Nanobody substitutions against the phosphatase SixA

The target is the phosphohistidine phosphatase SixA from Moraxella, possibly a single domain of it.

Target sequence: MKVIFVRHGKAAPYCEDDAGRDLTNFGRLQAQQTAEYLTEHYQLDLIIASPYNRADQTAKILLSQALALGQNPSFLSLSSITPDDDPVIAIDDLEYAVRTKLGEDLTGKCVAVVCHMPIVASIVAKLENLSPASFELAEARVLQMSVLAQGLATTQDTFIPDQPQ

Starting nanobody, numbered sequentially along the chain: QVQLQESGGGLVQAGGSLRLSCAASGSLSNIFLMGWYRQAPGKEREFVATIFDSGFIVYADSVKGRFTISRDNAKNTVYLQMNSLKPEDTAVYYCAVVLRESPGSGNLTAYWGQGTQVTVSS

Predicted structure:
């Protein structure tokens, strides 16, 4: 299967209600560029997003694009992939969500996971058994793996949308 | 089962306005999003605007600032106000309604209208 990790687009400045920070207009543009790239190159079966507004909104832009192209992914919110969550717990929860939604035969399946720095870099690092590498805003990293577990993934593609100056 | 009834399409001169409506009826207990999509002859279908149950709205860049999506929750009706129309907006416009299959389910079912023709003459 392929698992595509996406960092959310640019969000409003830091405030006390961190989870409620919305995408900026530029963040929406970034999310749309990434959504166009991903739906052009991959057929999405499942979208999983952090419940934080910026990640949820990035994922909803991706869903809107996928539907236009006749893709019909399932859409889940997962509360264990917020910025400071434990990446080991996140991997276990992602594995459970993928298996529960897509079954045991994951051949040819494609899952998008929309979340945040720093957790997204930590998850990918553990899945590949490598040192963490930072994600740009709305960057997508496409991993190939047989099972969603540590040390079994290899990055096969990367897309980085326009970045703020 | 869900039924969608679209209205408001037609022929208009460039710079003109149209308002599309789509009334949804049937088993509508878990609407996740409502939206407008369009397809020009020989082109792939593209999204125009979507409105989610949370109130989050997405516009395609080509229509941003000219089109406005809105929803009447009491009537389960989605609207598209199209202003400053251009010949490039000529397409069949489809209403879409996406339901969650059950509460807390991630599984979605999309229902599509029959489409309404919008033709913008130069």
């Amino acid at each position: 299967m392929k698992v595509i990790f996406v960092r959310h687009g640019k969000a409003a400045p830091y405030c006390e209600d961190d989870a409620g920070r919305d995408l900026t207009n530029f963040g929406r543009l970034q999310a749309q560029q990434t959504a166009e790239y991903l739906t052009e190159h991959y057929q999405l079966d499942l979208i999983i997003a952090s419940p934080y507004n910026r990640a949820d909104q990035t994922a909803k832009i991706l869903l809107s694009q996928a539907l236009a192209l006749g893709q019909n992914p399932s859409f889940l919110s997962l509360s264990s992939i917020t910025p400071d969550d434990d990446p080991v717990i996140a991997i276990d929860d992602l594995e459970y969500a993928v298996r529960t939604k897509l079954g045991e035969d994951l051949t040819g399946k494609c899952v998008a996971v929309v979340c945040h720095m720093p957790i997204v870099a930590s998850i990918v690092a553990k899945l590949e058994n490598l040192s963490p590498a930072s994600f740009e805003l709305a960057e997508a990293r496409v991993l190939q793996m047989s099972v969603l577990a540590q040390g079994l993934a290899t990055t096969q593609d990367t897309f980085i949308p326009d970045q703020p100056q | 089962q869900v039924q969608l009834q679209e209205s408001g399409g037609g022929l208009v001169q460039a710079g003109g306005s149209l308002r599309l409506s789509c009334a949804a009826s049937g088993s509508l207990s878990n609407i996740f999003l409502m939206g407008w999509y369009r397809q020009a002859p020989g082109k792939e279908r593209e999204f125009v605007a979507t409105i989610f149950d949370s109130g989050f709205i997405v516009y395609a860049d080509s229509v941003k600032g000219r089109f406005t999506i809105s929803r009447d929750n009491a009537k389960n009706t989605v609207y598209l106000q199209m202003n400053s129309l251009k010949p490039e907006d000529t397409a069949v416009y489809y209403c879409a309604v996406v339901l969650r299959e059950s509460p807390g389910s991630g599984n979605l079912t999309a229902y599509w209208g029959q489409g309404t023709q919008v033709t913008v003459s130069s």

All structures and binding effects here are computed, not measured.

Trial 1. Would a nanobody with tryptophan in place of Phe32, serine in place of Thr50 and alanine in place of Ser54 improve on the starting design?

Result: No, a large predicted setback. Originally, Phe32 in CDR1 rests against the target's Lys60, Leu63 and Phe75, while Thr50 and Ser54 in CDR2 hydrogen-bond to its Ser64 and Lys60, respectively. The variant cannot be placed reliably on the target, and no single substitution can be blamed.

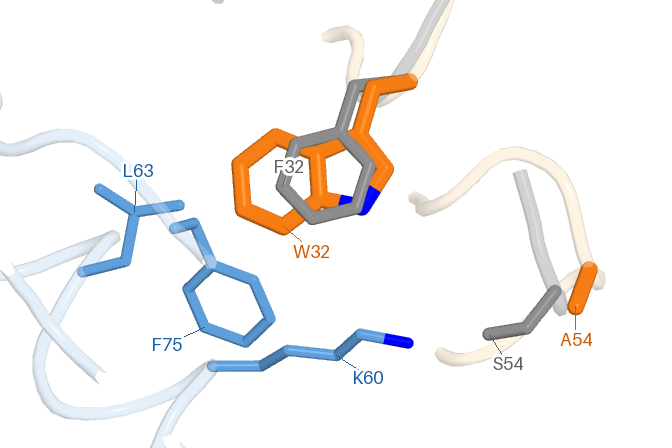
Tryptophan in place of Phe32 and alanine in place of Ser54, overlaid on the earlier pose, with old side chains gray, new ones orange and target Lys60, Leu63 and Phe75 blue. Dashes in these pictures mark polar contacts in a single prediction; the discussion ignores those that don't recur across predictions.

Trial 2. Does serine in place of Gly106, in CDR3, weaken or strengthen association with the target?

Result: It is predicted to strengthen it. Serine keeps glycine's backbone hydrogen bond with target Phe75 and adds contact with target Leu76 and a hydrogen bond to target Lys101. Having a side chain against this strand of the target probably outweighs the lost contact between binder Leu108 and target Leu63. Ser106 is carried forward.

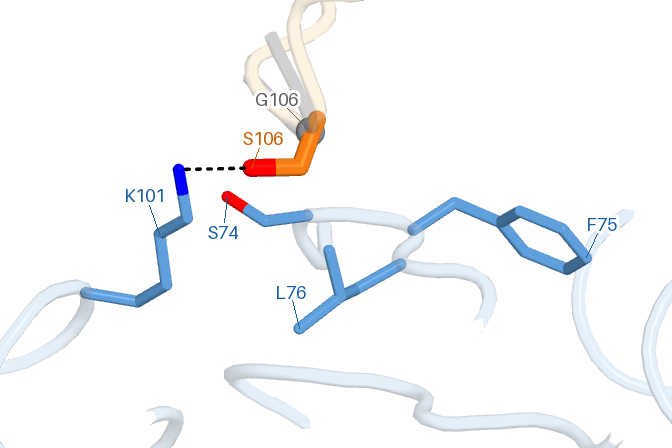
Serine in place of Gly106, with target Ser74, Phe75, Leu76 and Lys101.

Trial 3. Does aspartate in place of Phe52, in CDR2, make the binder less effective?

Result: Yes, far less effective in the prediction. Like phenylalanine, aspartate lies against target Lys60, and both it and binder Asp53 gain salt bridges to that lysine. However, it brings a negative charge near target Asp56, and among other shifts, binder Ser54 and Phe56 lose interactions with Lys60, as does binder Leu33 with target Leu67. Repulsion and the missing ring may cost more than the salt bridges return.

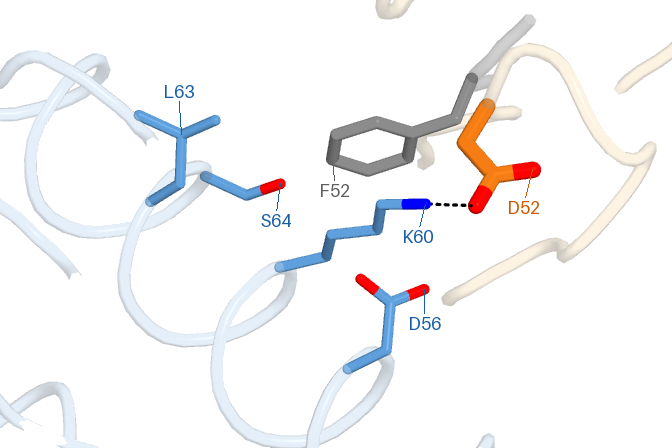
Aspartate in place of Phe52, with target Asp56, Lys60, Leu63 and Ser64.

Trial 4. Is the binder improved by glutamine in place of Asn107, in CDR3?

Result: It appears not; predicted binding hardly changes. The longer amide also hydrogen-bonds to target Ser74, suggesting that either length serves, and binder Leu108 regains contact with target Leu63. Asn107 stays.

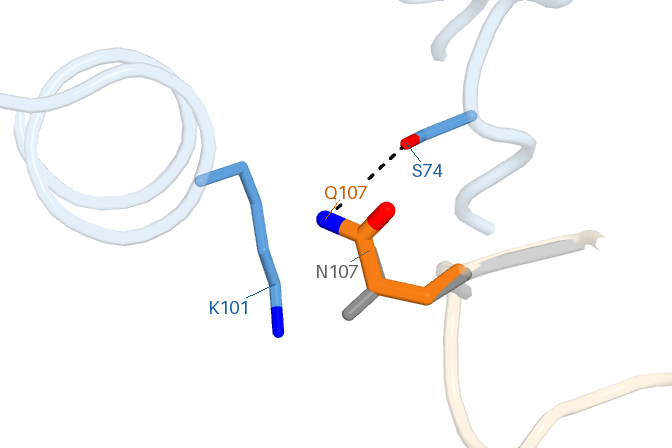
Glutamine in place of Asn107, with target Ser74 and Lys101.

Trial 5. Does methionine in place of the binder's Ser106 favor or disfavor binding?

Result: It is predicted to do neither. Methionine preserves the backbone bond with target Phe75 and trades the hydrogen bond to target Lys101 for packing against the target's Ser74, Leu76 and Lys101. Occupying this spot may matter more than having a hydroxyl. Ser106 stays.

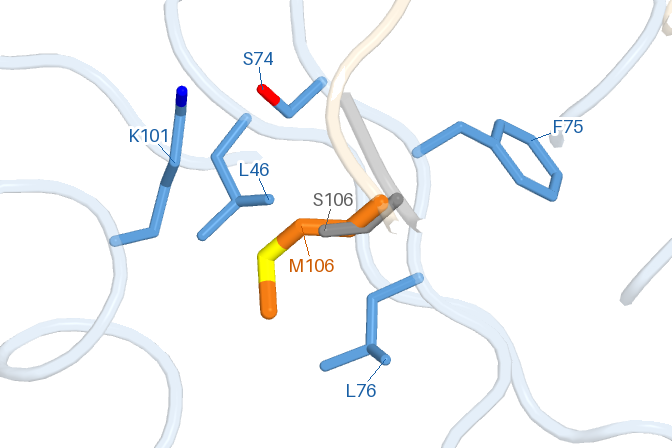
Methionine in place of Ser106, with target Ser74, Phe75, Leu76 and Lys101.

Trial 6. Up, down or flat: where does binding go with tyrosine in place of the binder's Phe32?

Result: Down, as modelled. The ring still meets target Leu63 but no longer sits against the target's Lys60 and Phe75, although binder Leu108 regains its contact with Leu63. The added hydroxyl may fit poorly among these largely nonpolar surfaces.

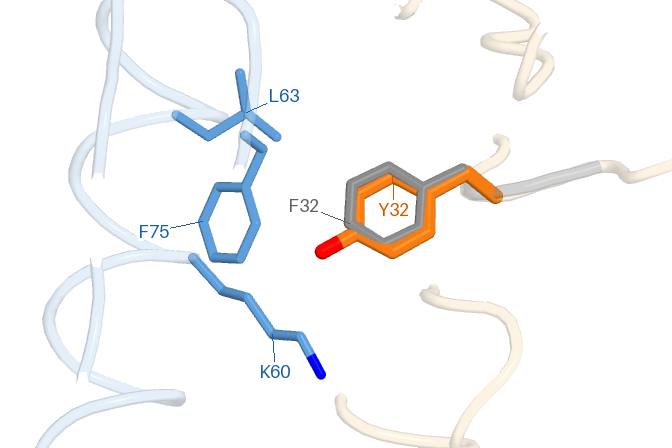
Tyrosine in place of Phe32, with target Lys60, Leu63 and Phe75.

Trial 7. Would tyrosine in place of Phe52 improve the best design so far?

Result: No, a large setback is predicted. Phenylalanine lies against target Lys60, whereas the tyrosine variant yields no dependable bound structure. The site may lack room for a hydroxyl, but there are no new contacts to confirm this.

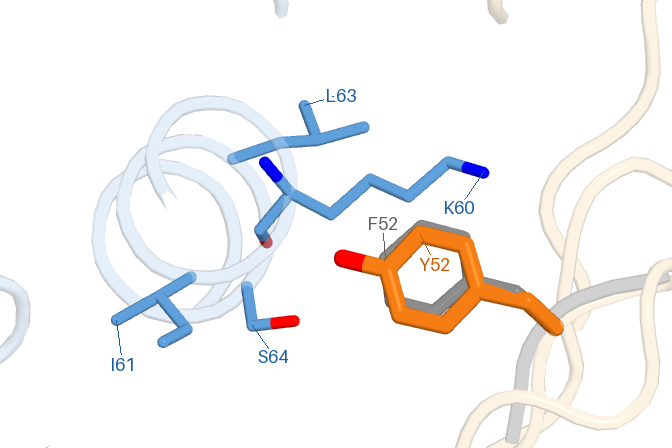
Tyrosine in place of Phe52, overlaid on the earlier pose, with target Lys60, Ile61, Leu63 and Ser64.

Trial 8. Does tryptophan in place of Arg100, in CDR3, weaken or strengthen the association?

Result: It greatly weakens the computed association. Arginine only grazes target Phe75, yet with tryptophan the nanobody's position becomes uncertain. So faint a contact does not explain the loss; perhaps the bulky ring disturbs the loop.

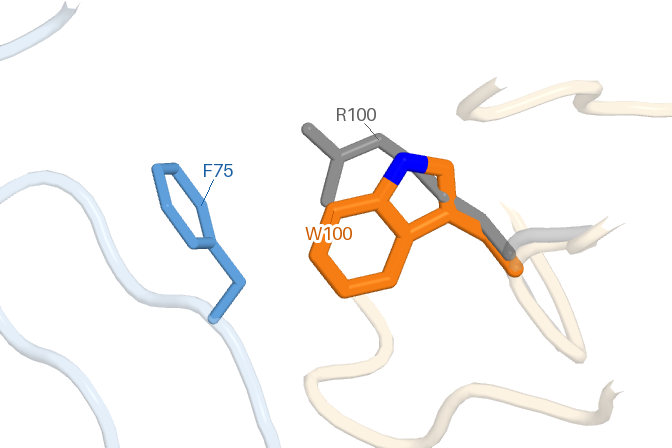
Tryptophan in place of Arg100, overlaid on the earlier pose, with target Phe75.

Trial 9. Does valine in place of Ala110, in CDR3, render the binder less effective?

Result: No, it is predicted to be more effective. Both residues merely brush the target's Leu67 and Asn72. The new packing is elsewhere, between binder Phe47 and target Gln65 and between binder Leu108 and target Leu63, so the branched side chain may act indirectly by steadying the loop. Val110 is carried forward.

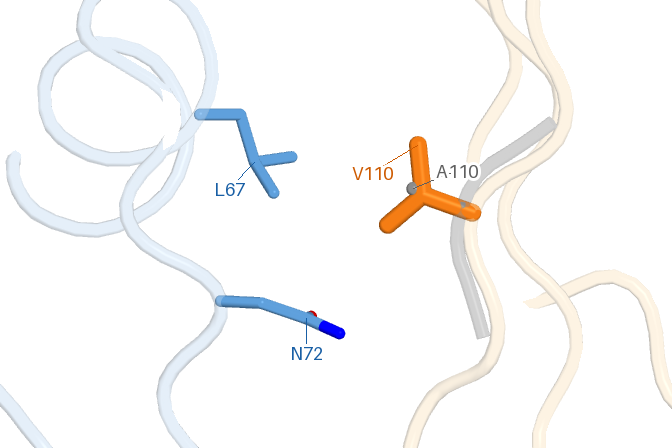
Valine in place of Ala110, with target Leu67 and Asn72.

Trial 10. Is the binder improved by leucine in place of Phe52?

Result: It appears not; predicted binding worsens sharply. The ring that rested on target Lys60 is gone, and no trustworthy complex emerges. Since leucine is also hydrophobic, the size or flat shape of phenylalanine probably matters.

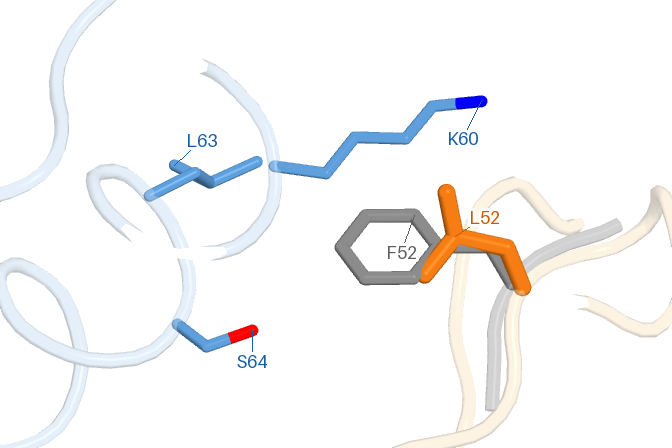
Leucine in place of Phe52, overlaid on the earlier pose, with target Lys60, Leu63 and Ser64.

Trial 11. In the binder, do aspartate in place of Ser54, alanine in place of Val58 and threonine in place of Asn107 together favor or disfavor binding?

Result: They favor it in the prediction. Ser54, by now only lightly touching target Lys60, gives way to a salt bridge with that lysine, despite the like charge of target Asp56 nearby. Val58 in CDR2 packs against target Ile61, whereas alanine just skims it and target Arg28. The hydrogen bond from position 107 moves from target Ser74 to target Lys101, and binder Phe47 loses contact with target Gln65. The gain belongs to the set, and all three substitutions are carried forward.

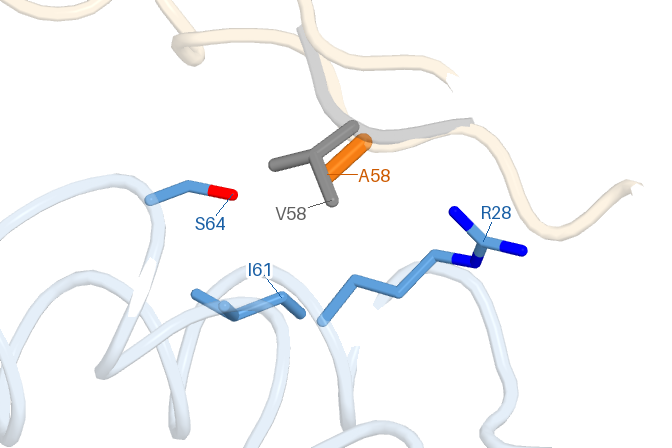
Alanine in place of Val58, with target Arg28, Ile61 and Ser64.

Trial 12. Is binding up, down or flat when the nanobody has leucine in place of Phe32, proline in place of Leu33 and alanine in place of Phe52?

Result: Far down, as computed. The original side chains together cover the target's Lys60, Leu63, Leu67 and Phe75, and without them the bound arrangement is unresolved. Losing Phe52 could be enough, given the earlier trials, but proline might also distort CDR1, and the effects cannot be separated.

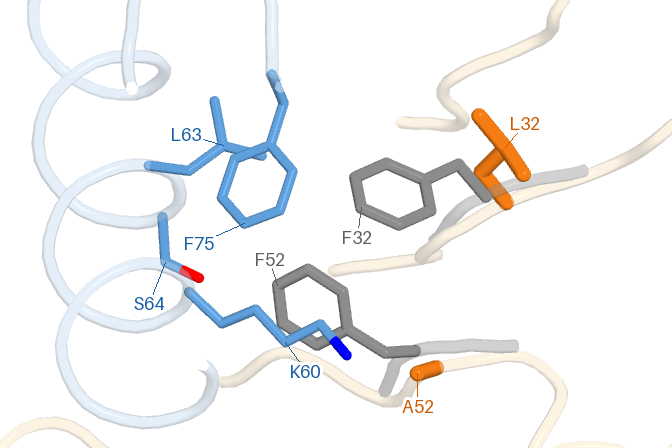
Leucine in place of Phe32 and alanine in place of Phe52, overlaid on the earlier pose, with target Lys60, Leu63, Ser64 and Phe75.

Trial 13. Would switching to leucine in place of Phe56, in CDR2, give a better binder?

Result: No, a predicted setback. Phenylalanine spans the target's Arg28, Gln57, Lys60 and Ile61, while leucine keeps only Gln57 and Lys60. Binder Thr50 also stops packing against target Ser64. The smaller side chain seems unable to cover this helical surface.

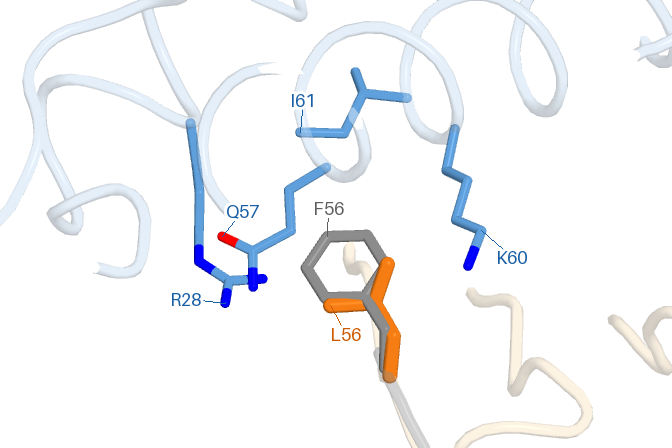
Leucine in place of Phe56, with target Arg28, Gln57, Lys60 and Ile61.

Trial 14. Is the association weakened or strengthened by aspartate in place of Ser29, in CDR1?

Result: Neither, according to the prediction. There is no lasting target contact before or after, which probably explains why the added charge matters so little. Ser29 stays.

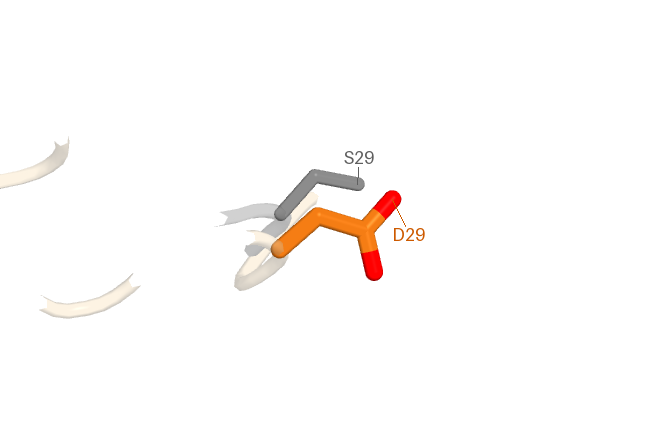
Aspartate in place of Ser29, with no target residue close enough to draw.

Trial 15. Does arginine in place of Thr107 make the binder less effective?

Result: No; it is expected to be about equally effective. Arginine makes only glancing contact with the target's Ser74 and Lys101, and binder positions 106 and 107 both lose their hydrogen bonds to that lysine. Those bonds therefore seem dispensable. Thr107 stays.

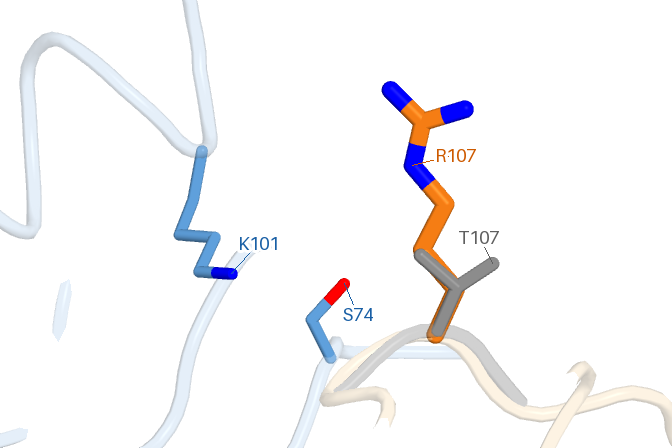
Arginine in place of Thr107, with target Ser74 and Lys101.

Trial 16. Is the binder improved by aspartate in place of Ser29, isoleucine in place of Thr109 and proline in place of Val110?

Result: It appears not; modelled binding is much the same. Positions 29 and 109 still have no consistent target contact. Proline settles against target Asn72, which valine only brushes, and binder Leu108 gains contact with target Phe75. The extra packing brings no evident net benefit, and the set is not kept.

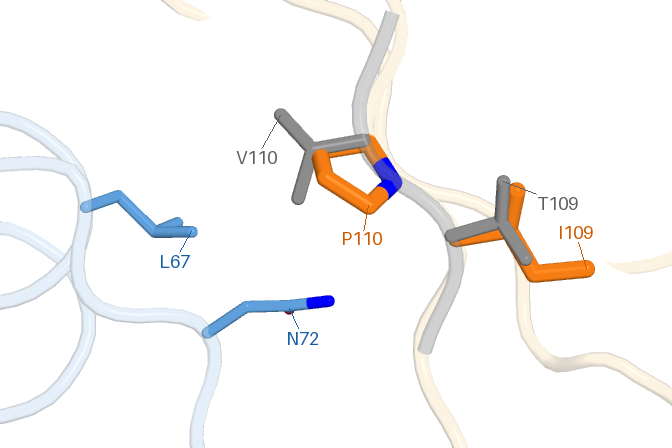
Proline in place of Val110 and isoleucine in place of Thr109, with target Leu67 and Asn72.

Trial 17. Is binding favored or disfavored when the nanobody has leucine in place of Phe52, alanine in place of Val98 and alanine in place of Ser106?

Result: It is predicted to be strongly disfavored. Beforehand, Phe52 meets target Lys60, Val98 in CDR3 grazes target Leu67, and Ser106 engages the target's Phe75, Leu76 and Lys101. The variant's placement is too uncertain to read contacts from. Leucine at position 52 is very damaging alone in trial 10 and may account for this outcome.

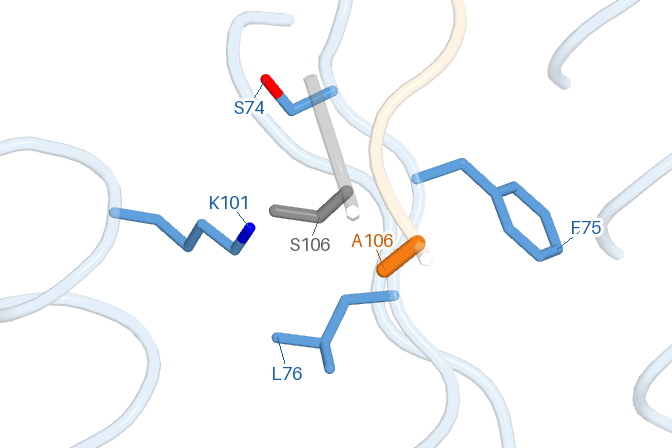
Alanine in place of Ser106, overlaid on the earlier pose, with target Ser74, Phe75, Leu76 and Lys101.

Trial 18. Up, down or flat: how does serine in place of the binder's Asp54 affect binding?

Result: Flat, in the prediction. A hydrogen bond replaces the salt bridge with target Lys60, and the like charge beside target Asp56 disappears, so the changes may cancel. This suggests that aspartate alone does not explain the gain in trial 11. Asp54 stays.

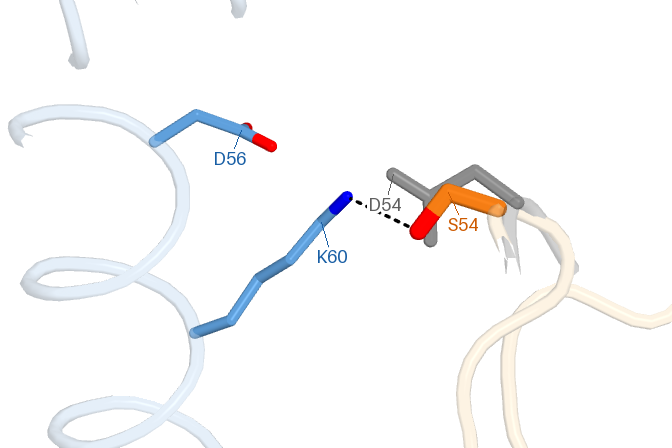
Serine in place of Asp54, with target Asp56 and Lys60.

The best design overall comes from trial 11 and differs from the start by Asp54, Ala58, Ser106, Thr107 and Val110. It is predicted to bind far better than the starting nanobody, and its interface is modelled with confidence.

Final sequence: QVQLQESGGGLVQAGGSLRLSCAASGSLSNIFLMGWYRQAPGKEREFVATIFDDGFIAYADSVKGRFTISRDNAKNTVYLQMNSLKPEDTAVYYCAVVLRESPGSSTLTVYWGQGTQVTVSS

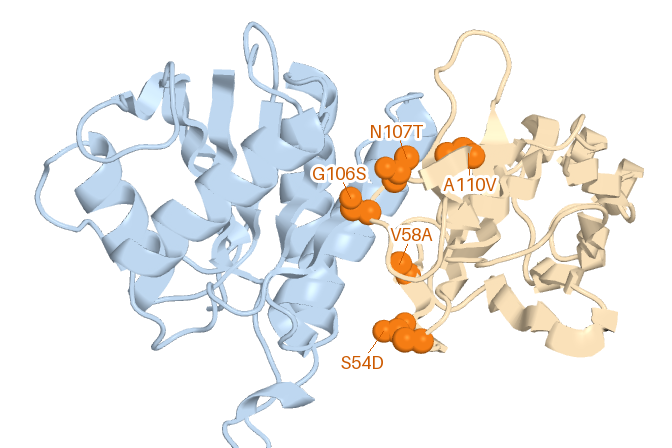
The whole final complex, with the target pale blue, the binder pale orange and side chains that differ from the start as orange spheres.

What does this target want from a binder? The predictions favor phenylalanine at binder positions 32, 52 and 56, gathered around the target helix bearing Lys60, whose long hydrocarbon stem plausibly suits flat, nonpolar rings. Binder Leu33, Tyr37, Phe47 and Thr50 extend the interface over the target's Gln32, Ser64, Leu67 and Ala68, though none is tested alone.

In CDR3, they favor a side chain at position 106, serine or methionine, that reaches target Leu76 while the backbone pairs with target Phe75, and they prefer valine to alanine at 110. Asp54, Ala58 and Thr107 help as a set, although serine at 54 or arginine at 107 does about as well.

The predictions argue against tyrosine at binder position 32, leucine at 56 and tryptophan at 100. Above all, they favor leaving Phe52 intact, since aspartate, tyrosine and leucine each bring a large computed loss.